# Side-chain substitutions in a nanobody against a Leminorella grimontii protein

The surface covered by this nanobody (VHH) consists of several strands and adjoining loops, where exposed aromatic side chains lie among acidic residues and a few arginines. It belongs to a nucleotide modification associated domain-containing protein from Leminorella grimontii.

Target sequence: MSLASYDQPDLQPFSFPAGWYIRSNRFTTLNPEALGPSDWEKPLFLFEDIAQFEFLTNGDRWTIDVGYYPEDSPEGAFGCYLIKNVDWQEPEDEFRSRSQPEAAKKIQLWIDRISGEK

Starting binder sequence: QVQLVESGGGLVQAGGSLRLSCAASGFTYSIKAMAWYRQAPGKEREWVAAIDSQYGEPKYADSVKGRFTISRDNAKNTVYLQMNSLKPEDTAVYYCYVFRFGRYWGQGTQVTVSA

A model of the two together, with the target as the first chain:
């Protein structure tokens, strides 16, 4: 397998209502909790800057920021942040998990909640 | 390997000015935001000012609005706090703060404002 392996999992199929802007998205279905020791010996592309989604509504700018830290490490976890109006020092919500399904579920809940605030 | 190095603290008379600097290193990706916090003796640490790297929008605590100015040099990953019209109540240890996938703190720099 090369660096950009043919075997990389598909992107997580998030449901984005109209108005969401995808700045970046490398959030796949790869689940760190399902990996064995040898899996961590190759590039998994679990980076600090996995995904960033934005939504502008009623003068507010919402950002969902997703990363994994330490990168490509079995000791790492997904870190997910919900940011309102670029207030990174006081996130509206944050979530940390080694479980891709749990992180994906939380991110989708944020997408739905912010979209429904109209 | 993340390091935050503050400088510029010191003793100043009320009404005076100081400029704090914080240089951040050891980050492989863009820093999301930089900020200053402060802690006076016997008090909890409080937020003072913040600036994001993407839009460059400064934000301030009400107690410092109009007197303090935060700015950033993105090429150097350095944040500055220009503190004017200093008051004795501004006396505190000022901490540099960085947000990049988690929260990072400097070791602090003392600012003392004499009456």
């Amino acid at each position: 397998m090369s660096l950009a392996s043919y075997d990389q999992p598909d992107l997580q199929p998030f449901s984005f209502p109209a108005g969401w802007y995808i700045r970046s998205n490398r959030f796949t279905t790869l689940n760190p909790e399902a990996l064995g020791p040898s899996d961590w010996e190759k590039p998994l592309f679990l980076f600090e800057d996995i995904a960033q989604f934005e939504f502008l509504t009623n003068g507010d700018r919402w950002t969902i920021d997703v990363g994994y830290y330490p990168e490509d490490s079995p000791e790492g976890a997904f870190g997910c942040y919900l940011i309102k109006n670029v207030d990174w020092q006081e996130p509206e919500d944050e979530f940390r998990s080694r479980s891709q399904p749990e992180a994906a579920k939380k991110i989708q809940l944020w997408i739905d909640r912010i979209s429904g605030e109209k | 390997q993340v390091q935050l190095v503050e400088s510029g603290g010191g003793l100043v008379q009320a009404g005076g000015s100081l400029r704090l600097s914080c240089a951040a290193s050891g980050f492989t990706y863009s820093i999301k935001a930089m900020a200053w916090y402060r802690q006076a003796p016997g008090k909890e640490r409080e937020w003072v000012a913040a600036i994001d790297s993407q839009y460059g929008e400064p934000k301030y605590a009400d107690s410092v609005k109009g007197r303090f100015t935060i700015s950033r040099d993105n090429a150097k990953n350095t944040v500055y706090l220009q503190m004017n019209s200093l008051k004795p109540e501004d006396t505190a240890v000022y901490y540099c703060y960085v947000f990049r996938f988690g929260r990072y703190w400097g070791q602090g720099t003392q600012v003392t404002v004499s009456a």

All structures and binding outcomes are computational predictions, with no experimental measurement behind them. Numbering is sequential along each chain and follows no antibody scheme. Each variant is built on and compared with the incumbent, the best design so far.

## 1. Tyr104His

Binder Tyr104, in CDR3, only grazes target Tyr69. Should the binder carry Tyr104His, its predicted affinity holds about steady, and the incumbent stays. His104 makes no lasting contact, suggesting a peripheral position. Elsewhere, binder Lys32 gains a salt bridge to target Asp49 and binder Phe101 meets target Arg96, without evident benefit.

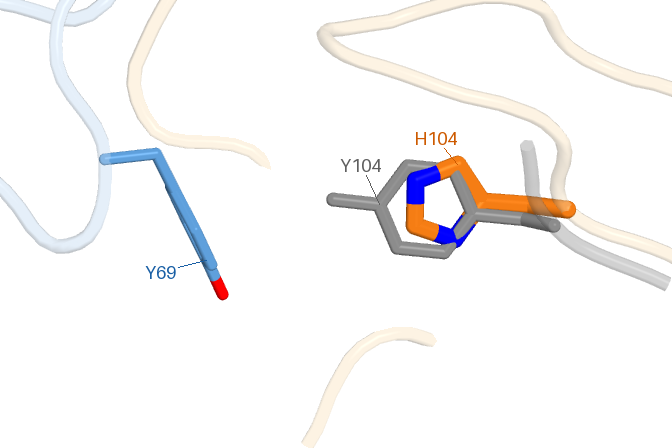
Tyr104His beside target Tyr69, with the old side chain gray, the new one orange and target residues blue. These views use one predicted model apiece and draw its polar contacts as dashes; only those that persist from model to model count as bonds in the text.

## 2. Tyr55Ile

Binder Tyr55, in CDR2, lies against target Arg61 and Val86. Tyr55Ile is flagged for a possible large loss of predicted affinity and is dropped. The variant cannot be placed reliably on the target. A short, branched side chain probably cannot replace the flat ring against the arginine.

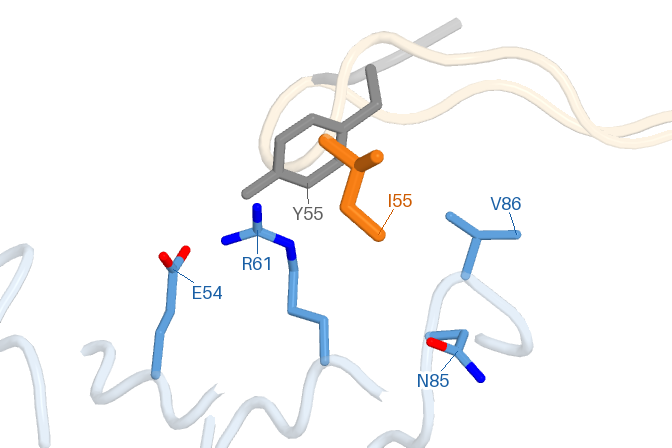
Tyr55Ile with target Glu54, Arg61, Asn85 and Val86.

## 3. Lys32Ile/Ala33Phe/Phe101Met/Arg103Trp

In the binder's CDR1, Lys32 pairs with target Asp65 and, like Ala33, touches target Trp88. In CDR3, Phe101 covers target Gly67, Tyr68, Tyr69, Gly79 and Tyr81, while Arg103 pairs with target Glu94.

When binding is modelled for this variant, the result is a large loss, and the incumbent stays. No dependable bound arrangement emerges. Removing two salt bridges, crowding target Trp88 and lifting a ring off the glycines could each contribute.

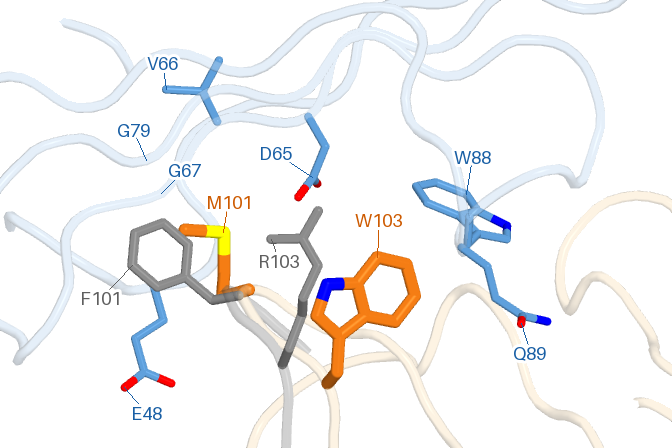
Phe101Met and Arg103Trp with target residues including Glu48, Asp65, Gly67, Gly79 and Trp88.

## 4. Gln54Asn

Binder Gln54, in CDR2, brushes target Arg23, Gln52 and Glu54. With Gln54Asn, affinity is expected to fall, so glutamine is retained. The variant's placement is uncertain. Asparagine is one methylene shorter, but such faint contacts do not readily explain the loss.

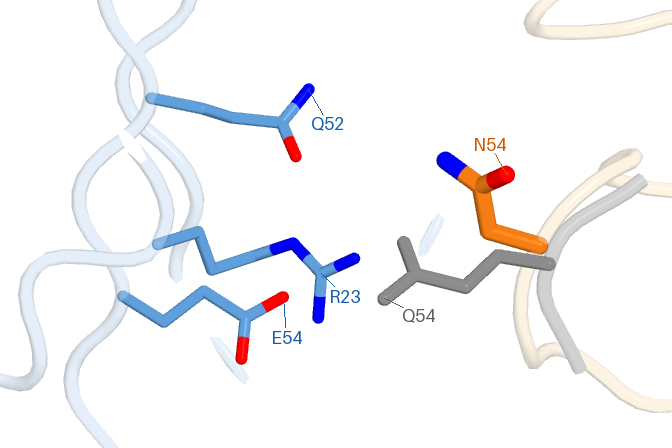
Gln54Asn, laid onto the earlier pose, with target Arg23, Gln52 and Glu54.

## 5. Tyr29Phe/Tyr55Arg/Glu57Leu/Arg103Ile

Binder Tyr29, in CDR1, contacts target Glu48, Asp49 and Glu71, hydrogen bonding to the last. Binder Tyr55 rests on target Arg61 and Val86, binder Glu57 skims that valine, and binder Arg103 pairs with target Glu94.

The prediction flags a possible steep drop in affinity, and the set is discarded. No trustworthy complex results. Arg55 may repel target Arg61 and Ile103 cannot form a salt bridge, but the individual effects are unresolved.

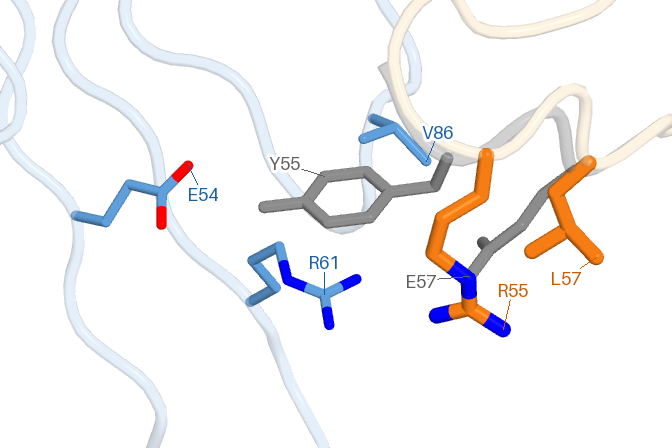
Tyr55Arg and Glu57Leu, laid onto the earlier pose, with target Glu54, Arg61 and Val86.

## 6. Tyr29Phe

Alone, Tyr29Phe removes just the hydroxyl from the binder residue that hydrogen bonds to target Glu71. Computed binding shows a large loss relative to the incumbent, which stands. With no reliable pose to inspect, a plausible inference is that this acidic patch suits a ring bearing a hydrogen-bond donor.

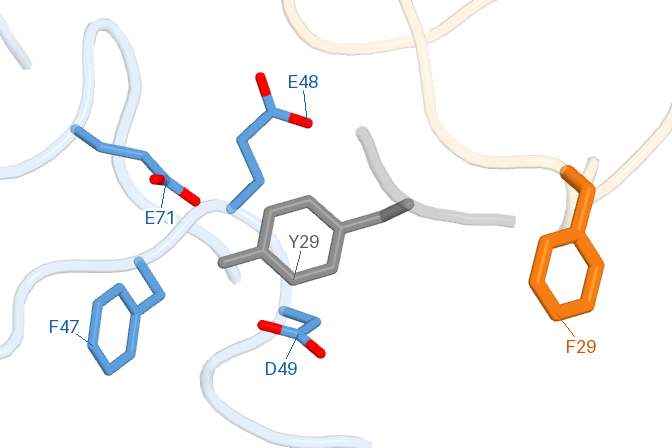
Tyr29Phe, laid onto the earlier pose, with target Phe47, Glu48, Asp49 and Glu71.

## 7. Phe99Met

Binder Phe99, in CDR3, sits against target Tyr81 and Trp88. Should the binder carry Phe99Met, its predicted affinity rises sharply, and this variant becomes the incumbent.

Met99 keeps both aromatic partners and also reaches target Pro91, probably because a flexible thioether chain follows this hydrophobic surface better than a rigid ring. The binder's CDR1 contacts shift too. Thr28 hydrogen bonds to target Tyr69, the Ser30 backbone bonds to target Glu48, and Tyr29 leaves target Asp49 and Glu71 for Tyr69.

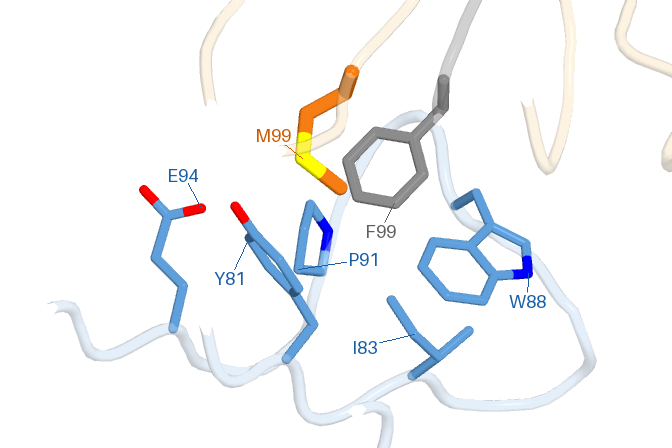
Phe99Met with target Tyr81, Ile83, Trp88, Pro91 and Glu94.

## 8. Gln54Glu

Binder Gln54 now leans on target Arg23. Gln54Glu is flagged for a possible large loss of computed affinity and is not adopted. The binding mode is unresolved, and the earlier contact does not explain the result, since a carboxylate should complement arginine.

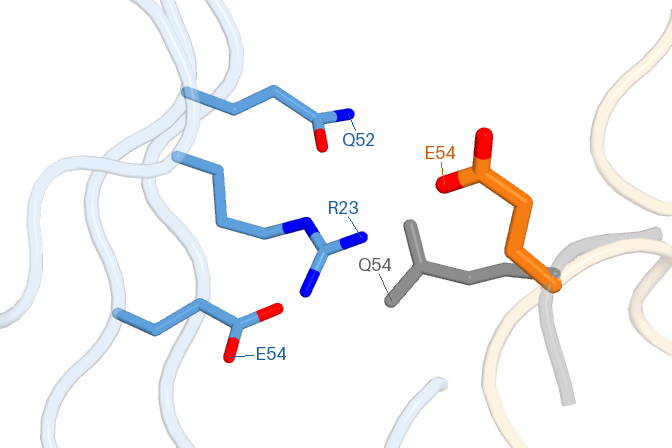
Gln54Glu, laid onto the earlier pose, with target Arg23, Gln52 and Glu54.

## 9. Tyr29Glu

Binder Tyr29 lies against target Glu48 and Tyr69. Modelled binding for Tyr29Glu falls far below that of the incumbent, which is kept. No convincing pose is found. Glutamate gives up the ring's packing and probably suffers repulsion from target Glu48.

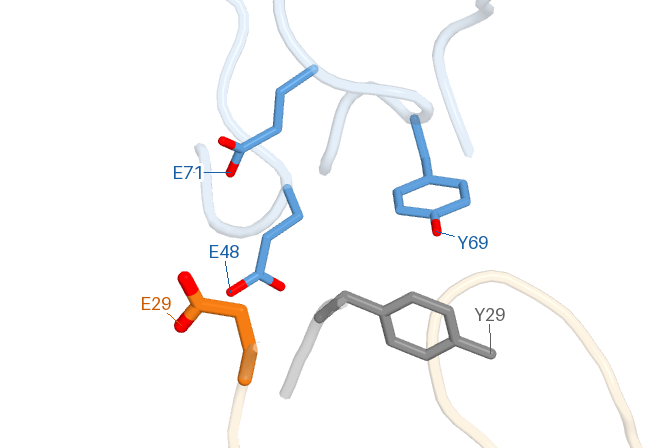
Tyr29Glu, laid onto the earlier pose, with target Glu48, Tyr69 and Glu71.

## 10. Pro58Ala

Binder Pro58, in CDR2, has no persistent target contact. With Pro58Ala, affinity is predicted to rise, and the substitution joins Phe99Met in the incumbent.

Ala58 also stays clear of the target, but its neighbors gain packing: binder Tyr55 against target Glu54, and binder Glu57 and Lys59 against target Val86. Binder Arg100 loses its packing with target Tyr81. Releasing proline's backbone constraint may let CDR2 settle closer.

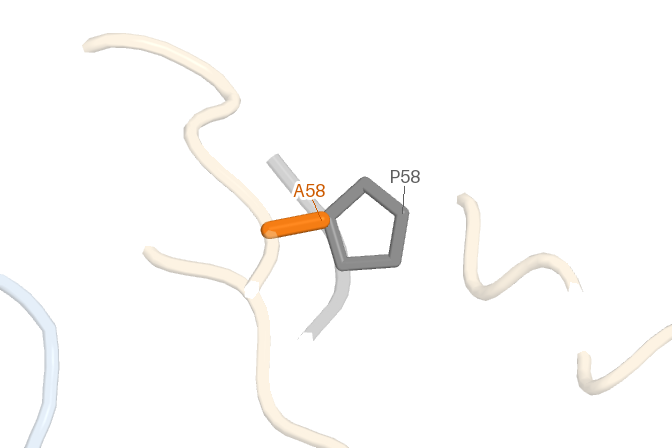
Pro58Ala, with no target residue near enough to be drawn.

## 11. Ala33Leu

The methyl group of binder Ala33 abuts target Trp88. Ala33Leu draws a flag for a possible severe loss of predicted affinity and is set aside. The complex is poorly defined, perhaps because there is little room beside the indole for a larger side chain.

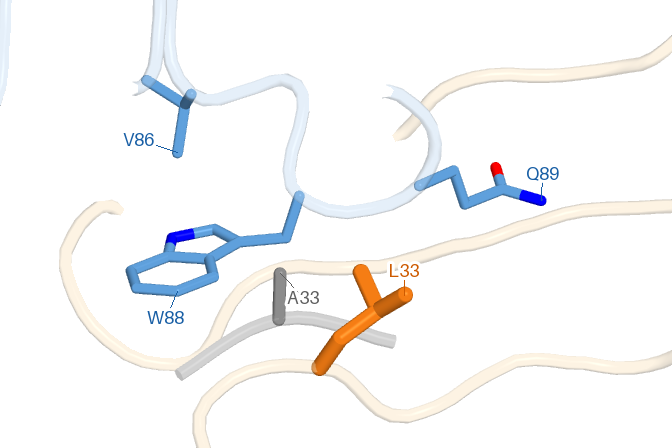
Ala33Leu with target Val86, Trp88 and Gln89.

## 12. Ser30Pro/Lys32Ala/Tyr55Leu/Lys59Arg

Binder Ser30 hydrogen bonds to target Glu48, and binder Lys32 pairs with target Asp49 while touching Trp88. Binder Tyr55 hydrogen bonds to target Arg23 and Glu54 and lies against Arg61. Binder Lys59 contacts target Val86 and pairs with Asp87.

When binding is computed for this variant, the result is a large loss, leaving the incumbent unchanged. No secure placement is obtained. Stripping polar contacts from two loops is a likely cause, though no single substitution can be blamed.

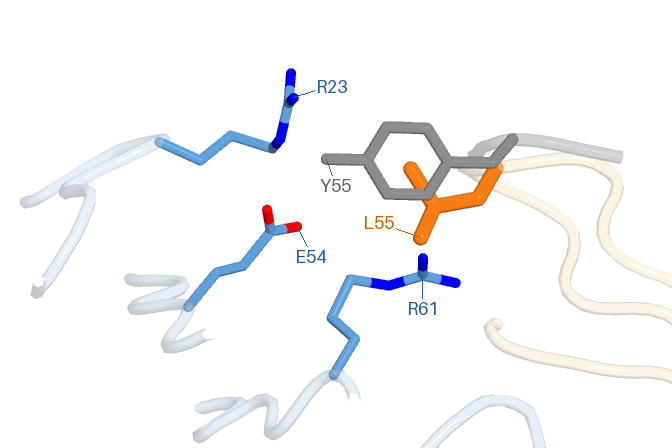
Tyr55Leu, laid onto the earlier pose, with target Arg23, Glu54 and Arg61.

## 13. Gln54Glu

Binder Gln54 still rests on target Arg23, now in a loop containing Ala58. Should this binder carry Gln54Glu, its predicted affinity is about unchanged, and the incumbent stays.

Binder Glu54 keeps the packing and adds a salt bridge to Arg23, whose benefit may be offset by the cost of desolvating the charges. The contrast with variant 8 suggests that tolerance of glutamate depends on binder position 58.

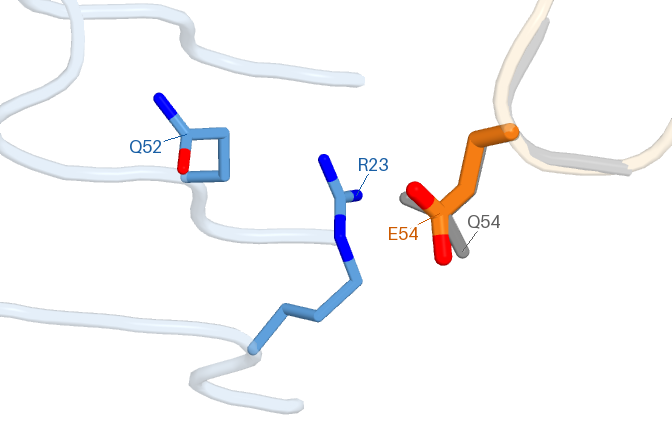
Gln54Glu with target Arg23 and Gln52.

## 14. Met99Tyr

Binder Met99 nestles among target Tyr81, Trp88 and Pro91. Met99Tyr is flagged for a possible large fall in modelled affinity, so methionine remains. The variant lacks a reliable pose. Tyrosine probably fits poorly because it restores a rigid ring and adds a hydroxyl at a hydrophobic site.

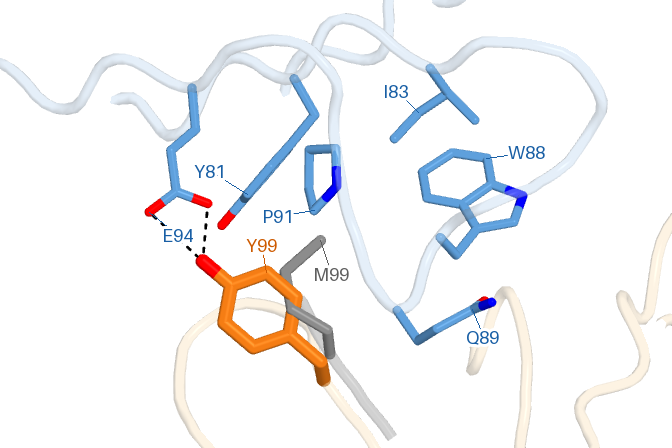
Met99Tyr with target residues including Tyr81, Trp88 and Pro91.

## 15. Ser30Arg/Ala33Asn/Met99Gly/Arg103Gln

Binder Ser30 bonds to target Glu48, and binder Arg103 pairs with target Glu94. Binder Ala33 and Met99 share target Trp88, with Met99 also touching Tyr81 and Pro91.

Predicted binding for this variant is far weaker than the incumbent's, and none of the substitutions is kept. Its contacts cannot be assigned with confidence. Emptying the methionine site, enlarging residue 33 and losing a salt bridge are all possible causes.

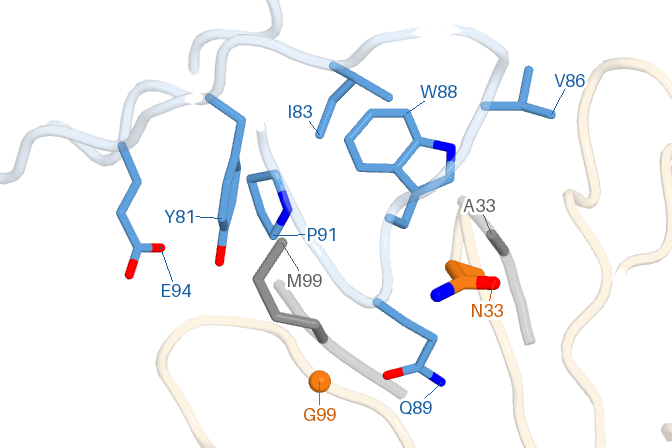
Met99Gly and Ala33Asn with target residues including Tyr81, Val86, Trp88 and Pro91.

## 16. Ala33Gly/Ser53Met/Gln54Glu/Glu57Asp

Binder Ala33 touches target Trp88, binder Ser53 has no stable partner, and binder Gln54 meets target Arg23. Binder Glu57 pairs with target Arg61 and contacts Val86. Should the binder carry all four substitutions, its affinity is expected to rise, and the variant becomes the incumbent.

Gly33 only grazes Trp88, and Met53 has no lasting contact. Binder Glu54 forms a salt bridge with Arg23, while Asp57 keeps both of its predecessor's partners. Binder Ala35 now meets target Gln89, and binder Asp52 hydrogen bonds to Trp88. The smaller residues may permit a closer approach, but credit cannot be assigned, and Gln54Glu alone gives only parity.

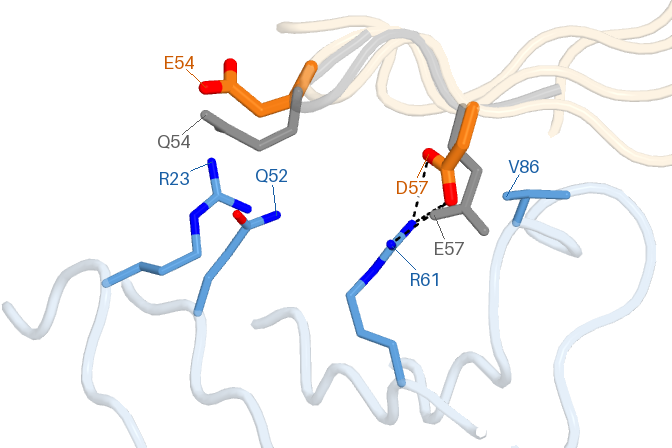
Glu57Asp and Gln54Glu with target Arg23, Gln52, Arg61 and Val86.

## 17. Phe101Asp

Binder Phe101 covers target Glu48, Gly67, Tyr69, Gly79 and Tyr81, and its backbone hydrogen bonds to Tyr81. Phe101Asp is flagged for a possible large loss of predicted affinity and is dropped. No credible pose remains. The two glycines probably leave a shallow bed for a ring, which aspartate would vacate while bringing negative charge near Glu48.

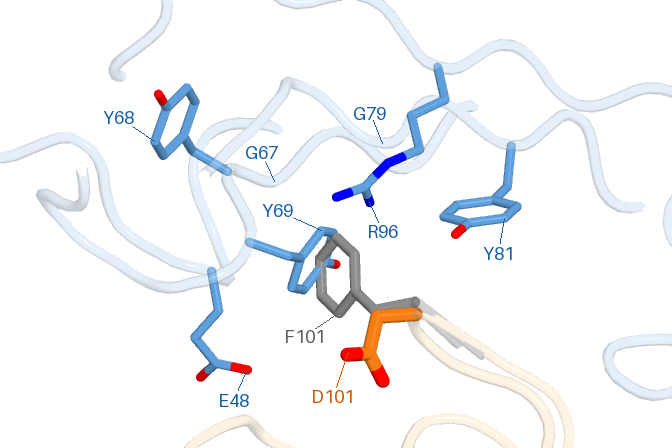
Phe101Asp with target residues including Glu48, Gly67, Tyr69, Gly79 and Tyr81.

## Final design and interface preferences

The best design carries Ala33Gly/Ser53Met/Gln54Glu/Glu57Asp/Pro58Ala/Phe99Met. It is predicted to bind far better than the starting binder, and its interface is modelled with confidence.

Final binder sequence: QVQLVESGGGLVQAGGSLRLSCAASGFTYSIKGMAWYRQAPGKEREWVAAIDMEYGDAKYADSVKGRFTISRDNAKNTVYLQMNSLKPEDTAVYYCYVMRFGRYWGQGTQVTVSA

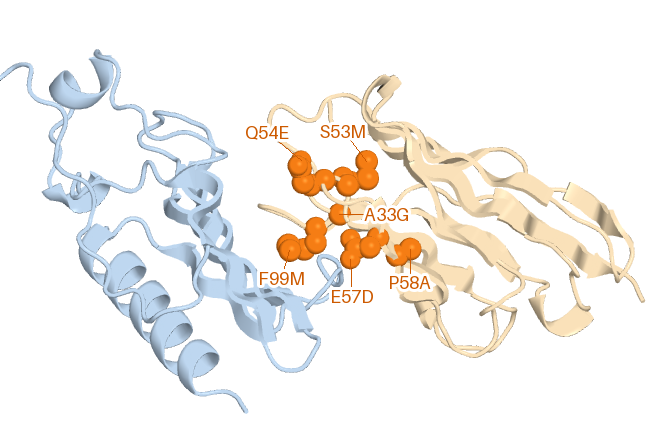
The final complex, with the target pale blue, the binder pale orange and side chains that differ from the start as orange spheres.

In the binder's CDR3, the predictions favor flexible, hydrophobic Met99 against target Tyr81, Trp88 and Pro91, and aromatic Phe101 over target Gly67 and Gly79. They also favor tyrosines at binder positions 29 and 55, alanine or glycine at 33, and alanine over proline at 58. Binder Ala35, Tyr37, Trp47 and Tyr97 surround target Gln89, although alternatives there are untested.

The favored design also matches charge locally. Binder Lys32, Lys59, Arg100 and Arg103 meet the target's acidic Glu48, Asp49, Asp65, Asp87 and Glu94, while binder Asp52, Glu54 and Asp57 meet target Arg23 and Arg61. The predictions disfavor added bulk at binder position 33, an aromatic ring at 99, replacement of Tyr29 or Tyr55, and an acid at 29 or 101, beside target Glu48.